Side-chain requirements of a nanobody against a ribonuclease T2 family protein

The target was a ribonuclease T2 family protein from Medicago truncatula, and the sequence used may represent one domain of it.

Target sequence: MAAPRYHHLTRTDQWPPAACINSFRRCKHPIPKYFTLHGLWPSNRALPHPEWCTPPLFDPNEIVGLVSKLSVEWPNLFGADEILWRHQWEKHGSCTPFKEYDYFKLGIELMEEFNLTAILENNAIIPRVAPYRTQDISDAIEYSNLGVKPSLICVGVFLTEIKLCLDPLAQKYKVCPYLSKNCPNKLHLST

Starting nanobody (VHH): QVQLVESGGGLVQAGGSLRLSCAASGFTSRPPSSGWYRQAPGKEREFVAAIYYRRDLPYYADSVKGRFTISRDNAKNTVYLQMNSLKPEDTAVYYCAVFVMEDYFFQEYYDYWGQGTQVTVSS

The predicted pose of the binder on its target:
């Protein structure tokens, strides 16, 4: 396997109720009330990131055995799941040394190994109307078995995404090269 | 493409008022969720206020509640920040931001930022 041409992988989980609040398009129902995977992105320390790298285009036959898990853990919030999976493979996965099957299986395994919804619930952090201290969200993840400080992405007051970084082959988590500062001191995990 | 132009900054005495405007262009549909952020010299950028596409209720940082009001005019694609009872601690470059998720284009977030407008509050 050739050396990766990128510096880290970015795992980006989304909070679907917040994504739906900010979207012009309507979300499919029911809207998941748990973190789902947005993508797993080969990333550099600075722009540009690798994208659209080549070789085989998305082949849905390669991932038939993963579809039941992908539909739960990596759904398209706004349309057919295959539209999201094709885009994530062709734009991002194609730039990794993984084959298509292994790329999508890796996404599932990362989500199941460190489930952010469960980690937050274990710290009594559940969707509600009242806000949480942003530091409490960050601490819940950092002081879990995951063990690294997350990058929290807010749109205004709503927590919308959480980014976690891994080495280029996804063997270990590490702190992302830069942490977002766009979350306020108190944020909402929306219902 | 999408451009954000802030205006309305300037020098004002403590206790005074300013109104910032953020004119958005290059959108083909209704304005997305929008916000104001600020950055004082030597400090990190901080959230000030936001207004959301699917909710009309604004949100504010604790430091500005009761003094600042965010609003929008959808017909003009413009977001406003009315700043009253200004304090020297409000001195900063104020940035307008809009947040777009391209639902049609595979759930990609784009955030667009203006170049900023200086607000200076003299004591």
């Amino acid at each position: 396997m050739a050396a990766p041409r990128y510096h880290h992988l970015t795992r980006t989980d989304q909070w679907p109720p917040a994504a739906c609040i900010n979207s012009f398009r309507r979300c499919k129902h029911p809207i998941p009330k748990y973190f789902t995977l947005h993508g797993l992105w080969p990333s550099n320390r600075a722009l540009p990131h690798p994208e659209w790298c080549t070789p085989p285009l998305f082949d849905p036959n390669e991932i038939v055995g993963l579809v039941s898990k992908l539909s739960v853990e990596w759904p398209n919030l706004f349309g057919a799941d295959e539209i999201l999976w094709r885009h994530q493979w062709e734009k991002h996965g194609s730039c990794t040394p993984f084959k298509e099957y292994d790329y999508f299986k890796l996404g599932i395994e990362l989500m199941e190994e460190f489930n952010l919804t469960a980690i937050l619930e274990n710290n009594a952090i559940i969707p509600r109307v009242a806000p949480y201290r942003t530091q409490d969200i960050s601490d819940a993840i950092e002081y879990s078995n995951l063990g690294v400080k997350p990058s929290l992405i807010c749109v205004g007051v709503f927590l919308t995404e959480i980014k976690l970084c891994l080495d280029p082959l996804a063997q270990k988590y590490k702190v992302c090269p830069y942490l977002s500062k766009n979350c306020p001191n108190k944020l909402h995990l929306s219902t | 493409q999408v451009q954000l132009v802030e205006s309305g900054g300037g020098l004002v005495q403590a206790g005074g008022s300013l109104r910032l405007s953020c004119a958005a262009s290059g959108f083909t549909s209704r304005p997305p969720s929008s916000g104001w952020y600020r950055q004082a010299p030597g400090k990190e950028r901080e959230f000030v206020a936001a207004i959301y596409y699917r909710r009309d209720l604004p949100y504010y940082a604790d430091s500005v509640k009761g003094r600042f009001t965010i609003s929008r005019d959808n017909a003009k694609n413009t977001v406003y920040l009315q700043m009253n009872s200004l304090k020297p601690e409000d001195t900063a470059v104020y940035y307008c931001a809009v947040f777009v998720m391209e639902d049609y284009f595979f759930q990609e977030y784009y955030d667009y930022w203006g170049q900023g407008t200086q607000v200076t509050v003299s004591s």

Residues are numbered sequentially along each chain, not by an antibody scheme. The site on the target comprised a helix end and its adjoining loop (A19 to R25), a largely hydrophobic stretch of strand and loop (V155 to F158), and a region around H38, F78, H87 and K91. Initially, the binder's CDR2 spanned the first two, CDR1 touched the helix end, and CDR3 reached all three. All structures and binding outcomes described here were computed, and no affinity measurement supports them. Each mutant was built from, and compared with, the best design so far, termed the reference.

1. The S33K/D103N mutant was predicted to bind the target worse than the starting design. Binder S33 in CDR1 had hydrogen-bonded to target N22, while D103 in CDR3 had bonded to target S23 and the R25 backbone and lain against R25 and F78. The mutant could not be placed reliably. Both edits made the binder more positive near a target arginine, a possible cause, but neither was isolated.

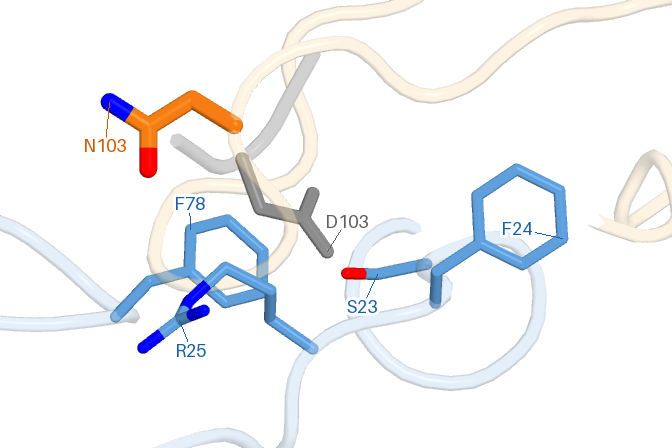
D103N, with the mutant laid onto the earlier pose, showing the old side chain in gray, the new in orange, and target S23, F24, R25 and F78 in blue. Only one of the repeated predictions is pictured each time, with dashes for its possible hydrogen bonds; the discussion ignores those that don't recur across predictions.

2. With Y52S/R54F applied in CDR2, predicted binding was roughly maintained, and the reference stood. Binder Y52 had covered target I21 and V155 to F158, hydrogen-bonding to the V155 and V157 backbone, whereas serine only grazed target N22. Binder F54 replaced the arginine's bonds to the target S23 and F24 backbone with packing along N22 to F24. The pose shifted, and new CDR3 contacts may have offset the losses.

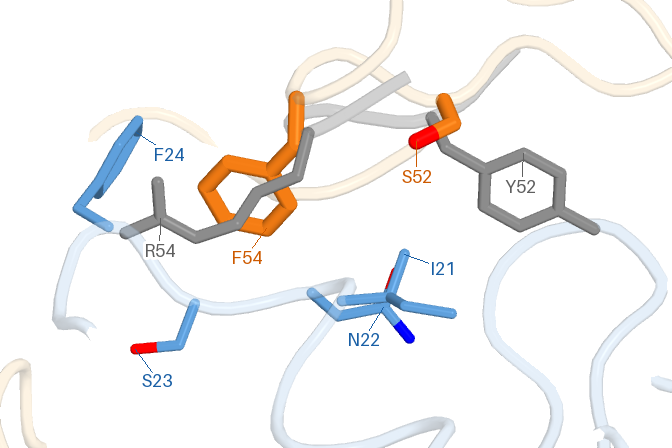
Y52S/R54F beside target I21 to F24, with the old binder laid onto the new pose.

3. Y53E/Y109D, when placed in the reference, shifted predicted binding unfavorably. Binder Y53 in CDR2 had rested on target F24, and Y109 in CDR3 on target T160 and E161. No dependable pose emerged. Lost aromatic packing and repulsion between the new aspartate and target E161 were both plausible causes.

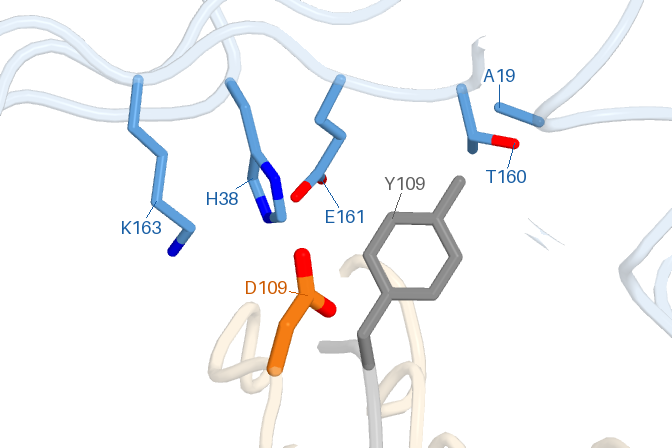
Y109D with target H38, T160, E161 and K163.

4. The Y52K mutant was modelled as little different from the reference in binding and was not retained. Lysine gave up the tyrosine's packing and backbone bonds along the hydrophobic stretch and hydrogen-bonded to target N22. The binder again moved, bringing its F99 against target N182 and its M101 against target F24. The starting design could apparently compensate for losing this tyrosine by settling differently.

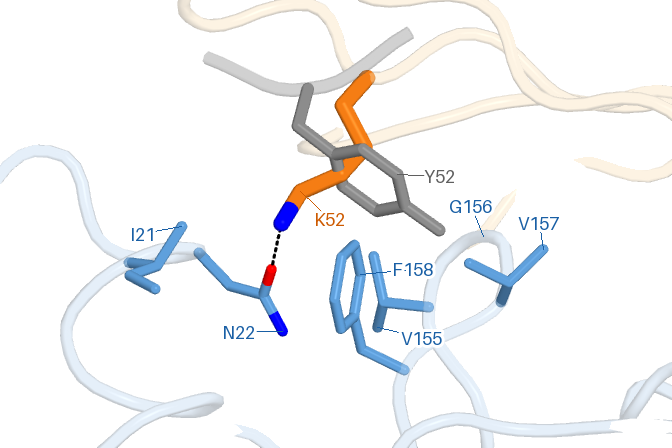
Y52K with target I21, N22 and V155 to F158.

5. Predicted binding under Y59W was approximately preserved, leaving the reference unchanged. Binder Y59 in CDR2 had lain against target V157, F158 and H188. Tryptophan could in principle cover the same surface, but the mutant's placement was uncertain, so contacts could not explain the result.

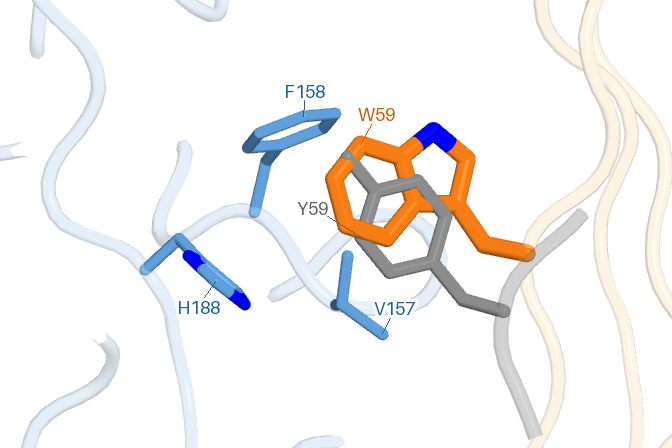
Y59W with target V157, F158 and H188.

6. The next edit was F99H, which greatly improved predicted binding and was carried forward. This CDR3 residue packed against target V155 both before and after. Elsewhere, binder S29 gained contact with target F24, and binder P32 with target N22 and S23, while some CDR2 packing was lost. The smaller, more polar ring may have let CDR1 settle closer, although the local contact alone did not explain so large a gain.

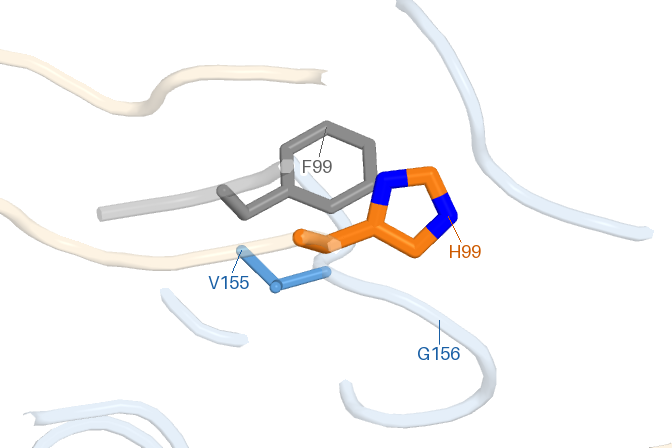
F99H with target V155 and G156.

7. The Q107P mutant was predicted to bind worse than the new reference. Glutamine in CDR3 had only brushed target H38, and proline brushed H38 and E161. Despite some new packing elsewhere, binder S29 left target F24, and binder M101 lost its backbone bond to target N22. Proline restricts the backbone and lacks an amide hydrogen, so it may have reshaped the loop.

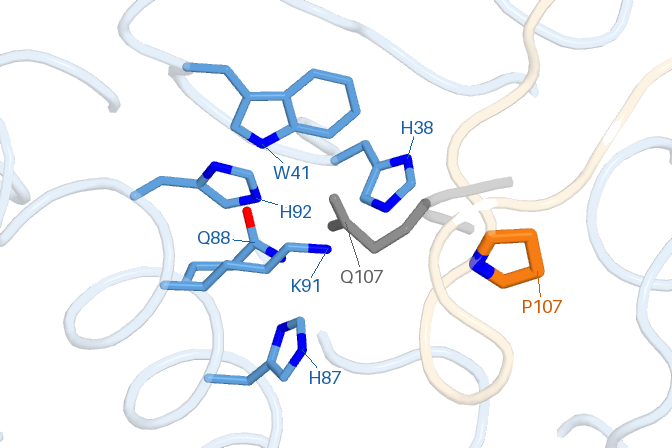
Q107P with target H38, H87, Q88 and K91.

8. With S33D/F106Y applied, predicted binding was reduced. Binder D33 made only marginal contact with target I21 and N22, much as serine had with N22. In CDR3, position 106 exchanged a hydrogen bond from its backbone to target H38 for packing on target I83 and H87. Binder P32 also came away from target N22 and S23. Either an unpartnered charge or a displaced CDR3 could have been responsible.

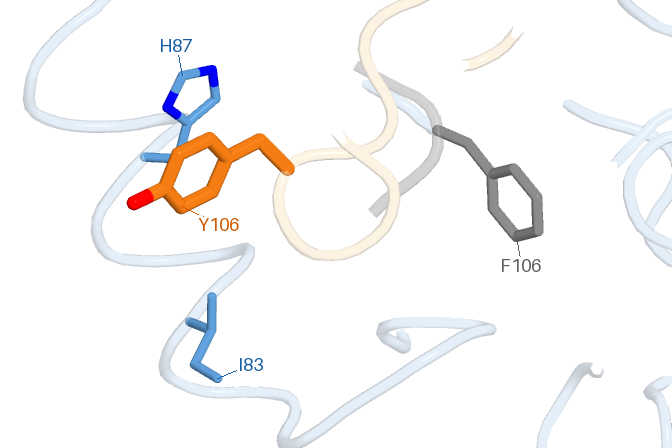
F106Y beside target I83 and H87, with the old binder laid onto the new pose.

9. D111Y, when placed in the reference, left predicted binding about where it was and was not kept. The CDR3 aspartate had made no persistent contact, whereas tyrosine hydrogen-bonded to target N182 and the C154 backbone. These bonds may merely have repaid the cost of displacing water from the same groups.

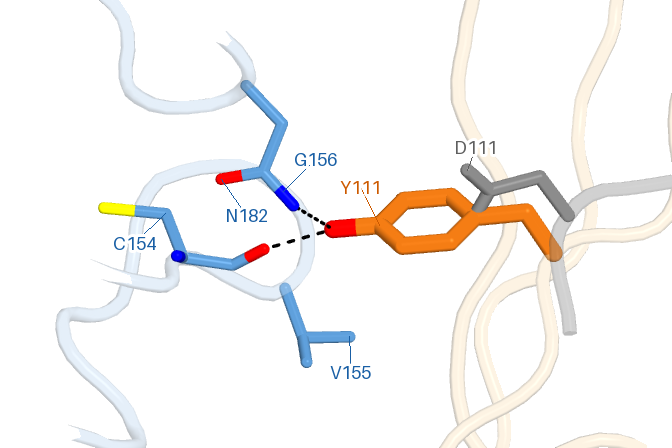
D111Y with target C154, V155, G156 and N182.

10. The M101T/F106Y mutant was computed to be a far weaker binder than the reference. In CDR3, M101 had packed against target A19 and S23 and shared a backbone bond with N22, while the binder's F106 backbone had bonded to target H38. No trustworthy pose was obtained. A short, branched threonine may have replaced methionine poorly, but F106Y had also appeared in mutant 8 and could have contributed.

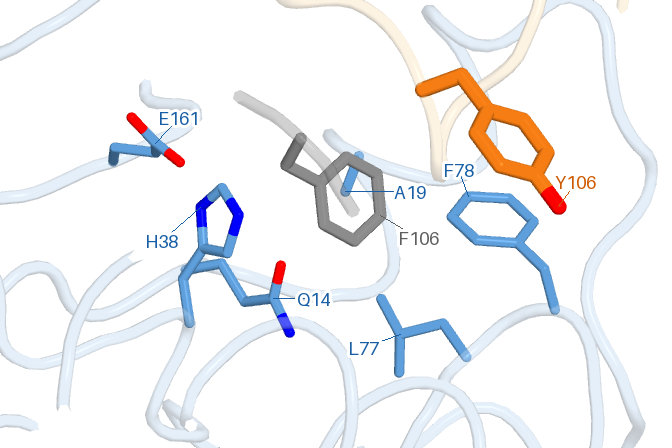
F106Y near target Q14, H38, L77 and F78, with the mutant laid onto the earlier pose.

11. Predicted binding under Y52S/R55G was severely impaired. Both CDR2 residues had contacted target I21, and the tyrosine had also packed on target V157 and F158 and bonded to the V155 and V157 backbone. The mutant had no well-defined placement. Removing two large side chains probably stripped CDR2 of support. Because Y52S had been tolerated in mutant 2, the partner edit or the H99 background presumably mattered.

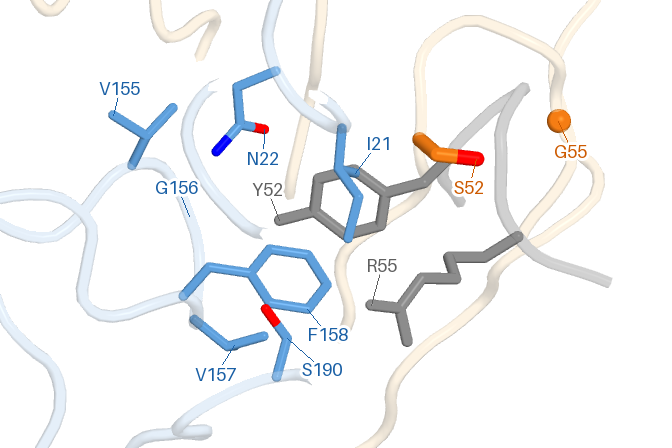
Y52S/R55G with target I21, N22 and V155 to F158.

12. The next edit, P31Y in CDR1, worsened predicted binding. Both proline and tyrosine only grazed target F24, so the larger ring added little. Meanwhile, binder R54 lost its bonds to the target C20 and I21 backbone, and binder V100 left target F24. The cost therefore appeared indirect, perhaps arising from disturbance of the neighboring loops.

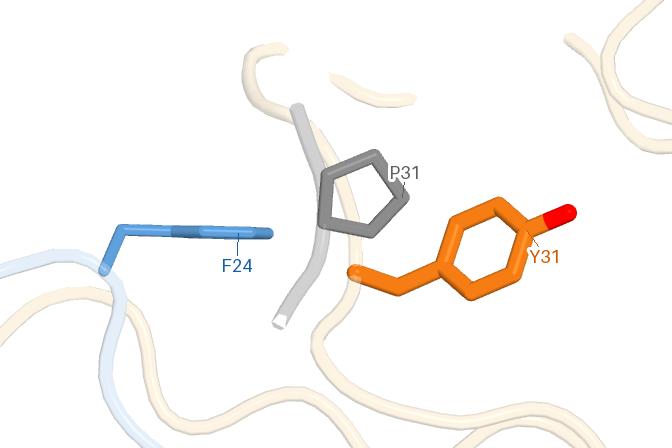
P31Y with target F24.

13. The F27Y/Y104E mutant was expected to bind worse than the reference. Binder position 27 in CDR1 lost its faint contact with target F24, and position 104 in CDR3 lost its packing against target R25. Glutamate formed no lasting salt bridge with that arginine, so opposite charge alone did not secure a contact, although the outcome could not be assigned to either edit.

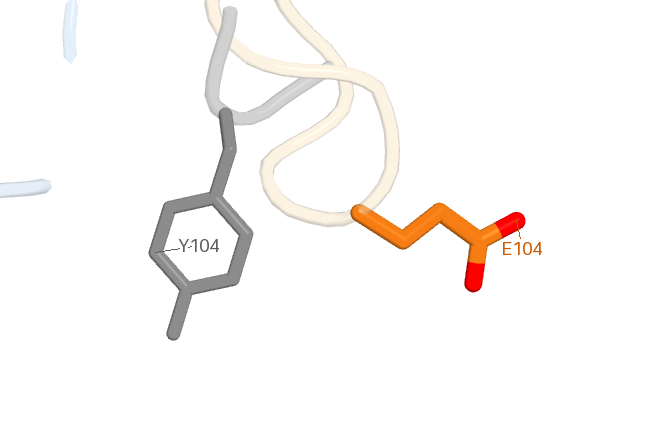
Y104E, with the old binder laid onto the new pose and no target residue near enough to be drawn.

14. With R55H/Y59H applied in CDR2, modelled binding was reduced. Binder H55 kept the arginine's contact with target I21 and added F158. Binder H59 retained target V157 but no longer reached F158 or H188, and binder Y52 lost its bond to the target V155 backbone. A smaller, more polar ring at 59 may have covered this patch less well, though the edits were not separated.

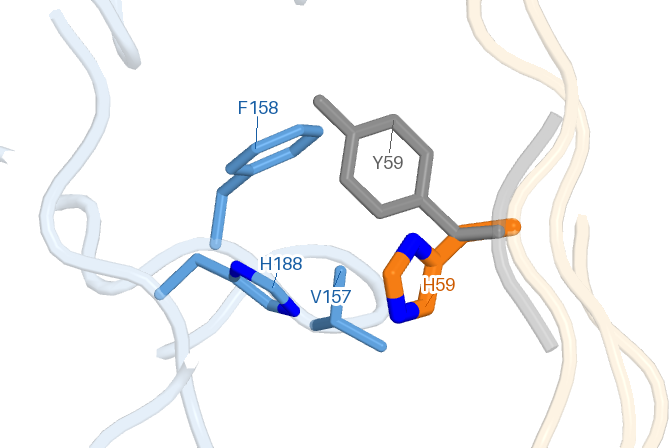
Y59H with target V157, F158 and H188.

15. Y52L, when placed in the reference, shifted predicted binding unfavorably. Of the tyrosine's target partners, leucine kept only F158, losing I21 and V157 packing and both backbone bonds. Several CDR1 contacts also disappeared. Hydrophobicity alone thus seemed insufficient. Since the starting design had tolerated serine and lysine here, the tyrosine's reach and hydroxyl may have mattered more once H99 was present.

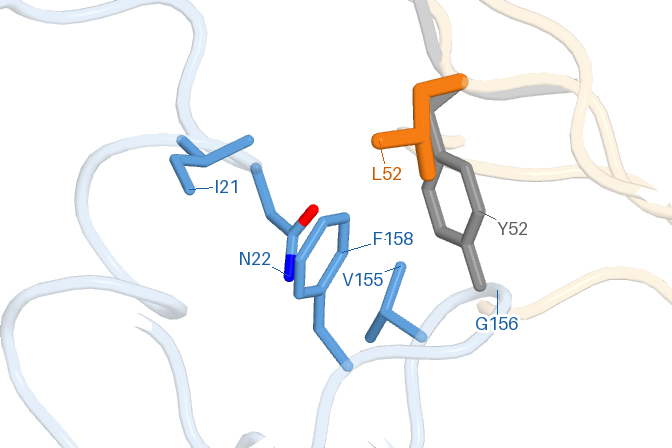
Y52L near target I21, V155 and F158, with the old binder laid onto the new pose.

16. The S29W/Y104A mutant was predicted to be a weaker binder than the reference. Tryptophan in CDR1 contacted target F24 as serine had, and binder A104 still met target R25 while adding F78. These local contacts did not explain the decline. Losses elsewhere may have contributed, including binder P32 from target S23, binder Y52 from target I21, and binder R54 from the target C20 backbone.

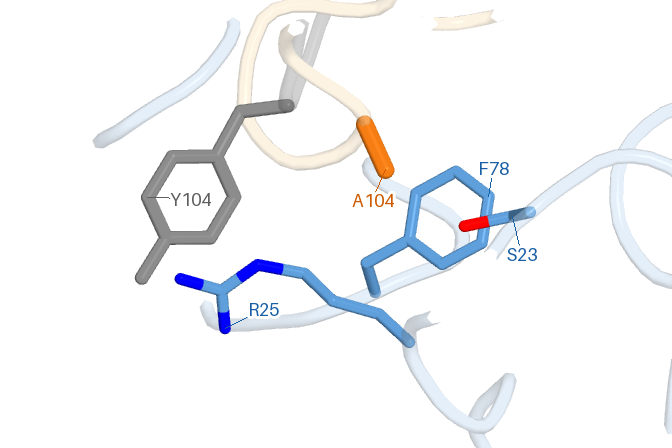
Y104A with target S23, R25 and F78.

17. Predicted binding under S33V/R54K was greatly improved, and both edits joined F99H in the reference. Where serine had scarcely reached target N22, binder V33 packed against both N22 and V155. Binder R54 had bonded to the backbone of target C20, I21, S23 and F24; lysine bonded to that of C20, S23 and R25 and packed on I21 and F24. Valine plausibly filled a gap between two parts of the site, while lysine suited the exposed carbonyls at the helix end. Neither edit could be credited alone.

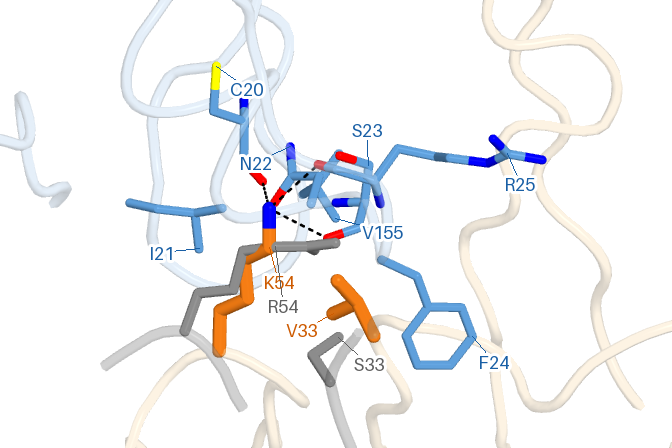
S33V/R54K with target C20 to R25 and V155.

18. The next mutant was P31I/F105Q, which improved predicted binding and became the reference. Binder I31 gave up proline's faint contact with target F24. In CDR3, Q105 kept the bond from its backbone to target N76 and the packing on I83, but lost phenylalanine's contact with target G79. The contacts did not account for the gain; altered loop flexibility or reduced exposure of an aromatic ring remained conjectures.

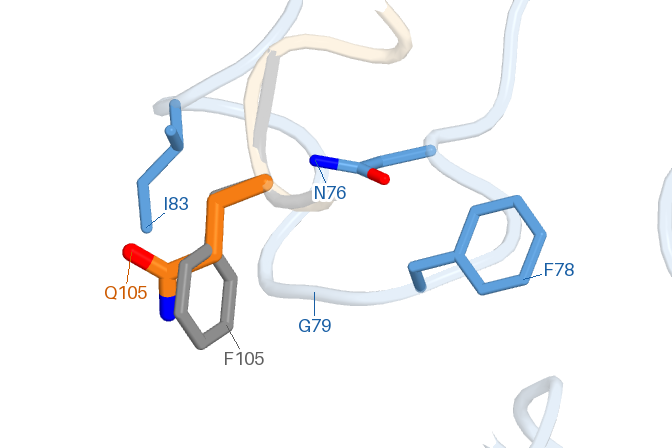
F105Q with target N76, F78, G79 and I83.

The best design overall carried P31I/S33V/R54K/F99H/F105Q. It was predicted to bind far better than the starting nanobody, and its interface was modelled with confidence.

Final sequence: QVQLVESGGGLVQAGGSLRLSCAASGFTSRIPVSGWYRQAPGKEREFVAAIYYKRDLPYYADSVKGRFTISRDNAKNTVYLQMNSLKPEDTAVYYCAVHVMEDYQFQEYYDYWGQGTQVTVSS

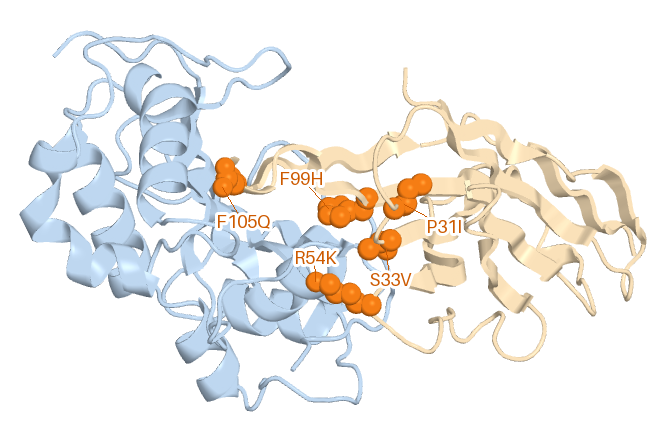
The whole final complex, with the target in pale blue, the binder in pale orange, and the side chains of P31I/S33V/R54K/F99H/F105Q as orange spheres.

Taken together, the predictions favored compact binder side chains between target N22 and V155. Histidine at 99 was the only individually isolated gain, while valine at 33 was favored together with lysine at 54, which engaged the target backbone at the helix end. Beside them, binder P32 lay along target N22 to F24. The target's hydrophobic stretch was covered by the binder's aromatic F47, Y52 and Y59, with Y52 also bonding to its backbone and tryptophan tolerated at 59. Isoleucine at 31 and glutamine at 105 were favored as a pair, for reasons that remained unclear.

In the final model, CDR3 held the remaining surface through mixed chemistry. Binder M101 and Y104 packed against target R25, binder F106 lay on target I83 and H87, and binder Q107 hydrogen-bonded to target Q14, H38 and L77. Binder E108 and D62 formed salt bridges with target K91 and K186, respectively, though neither was tested by an edit.

The predictions disfavored proline at binder position 107, tyrosine at 31 and leucine at 52. With less certainty, because the edits came in pairs, they also argued against charge at 33, tyrosine at 106, acidic replacements for the tyrosines at 53, 104 and 109, and shorter side chains at 55, 59, 101 and 104. Overall, they favored a close joint fit of all three loops over additional contacts at any single position.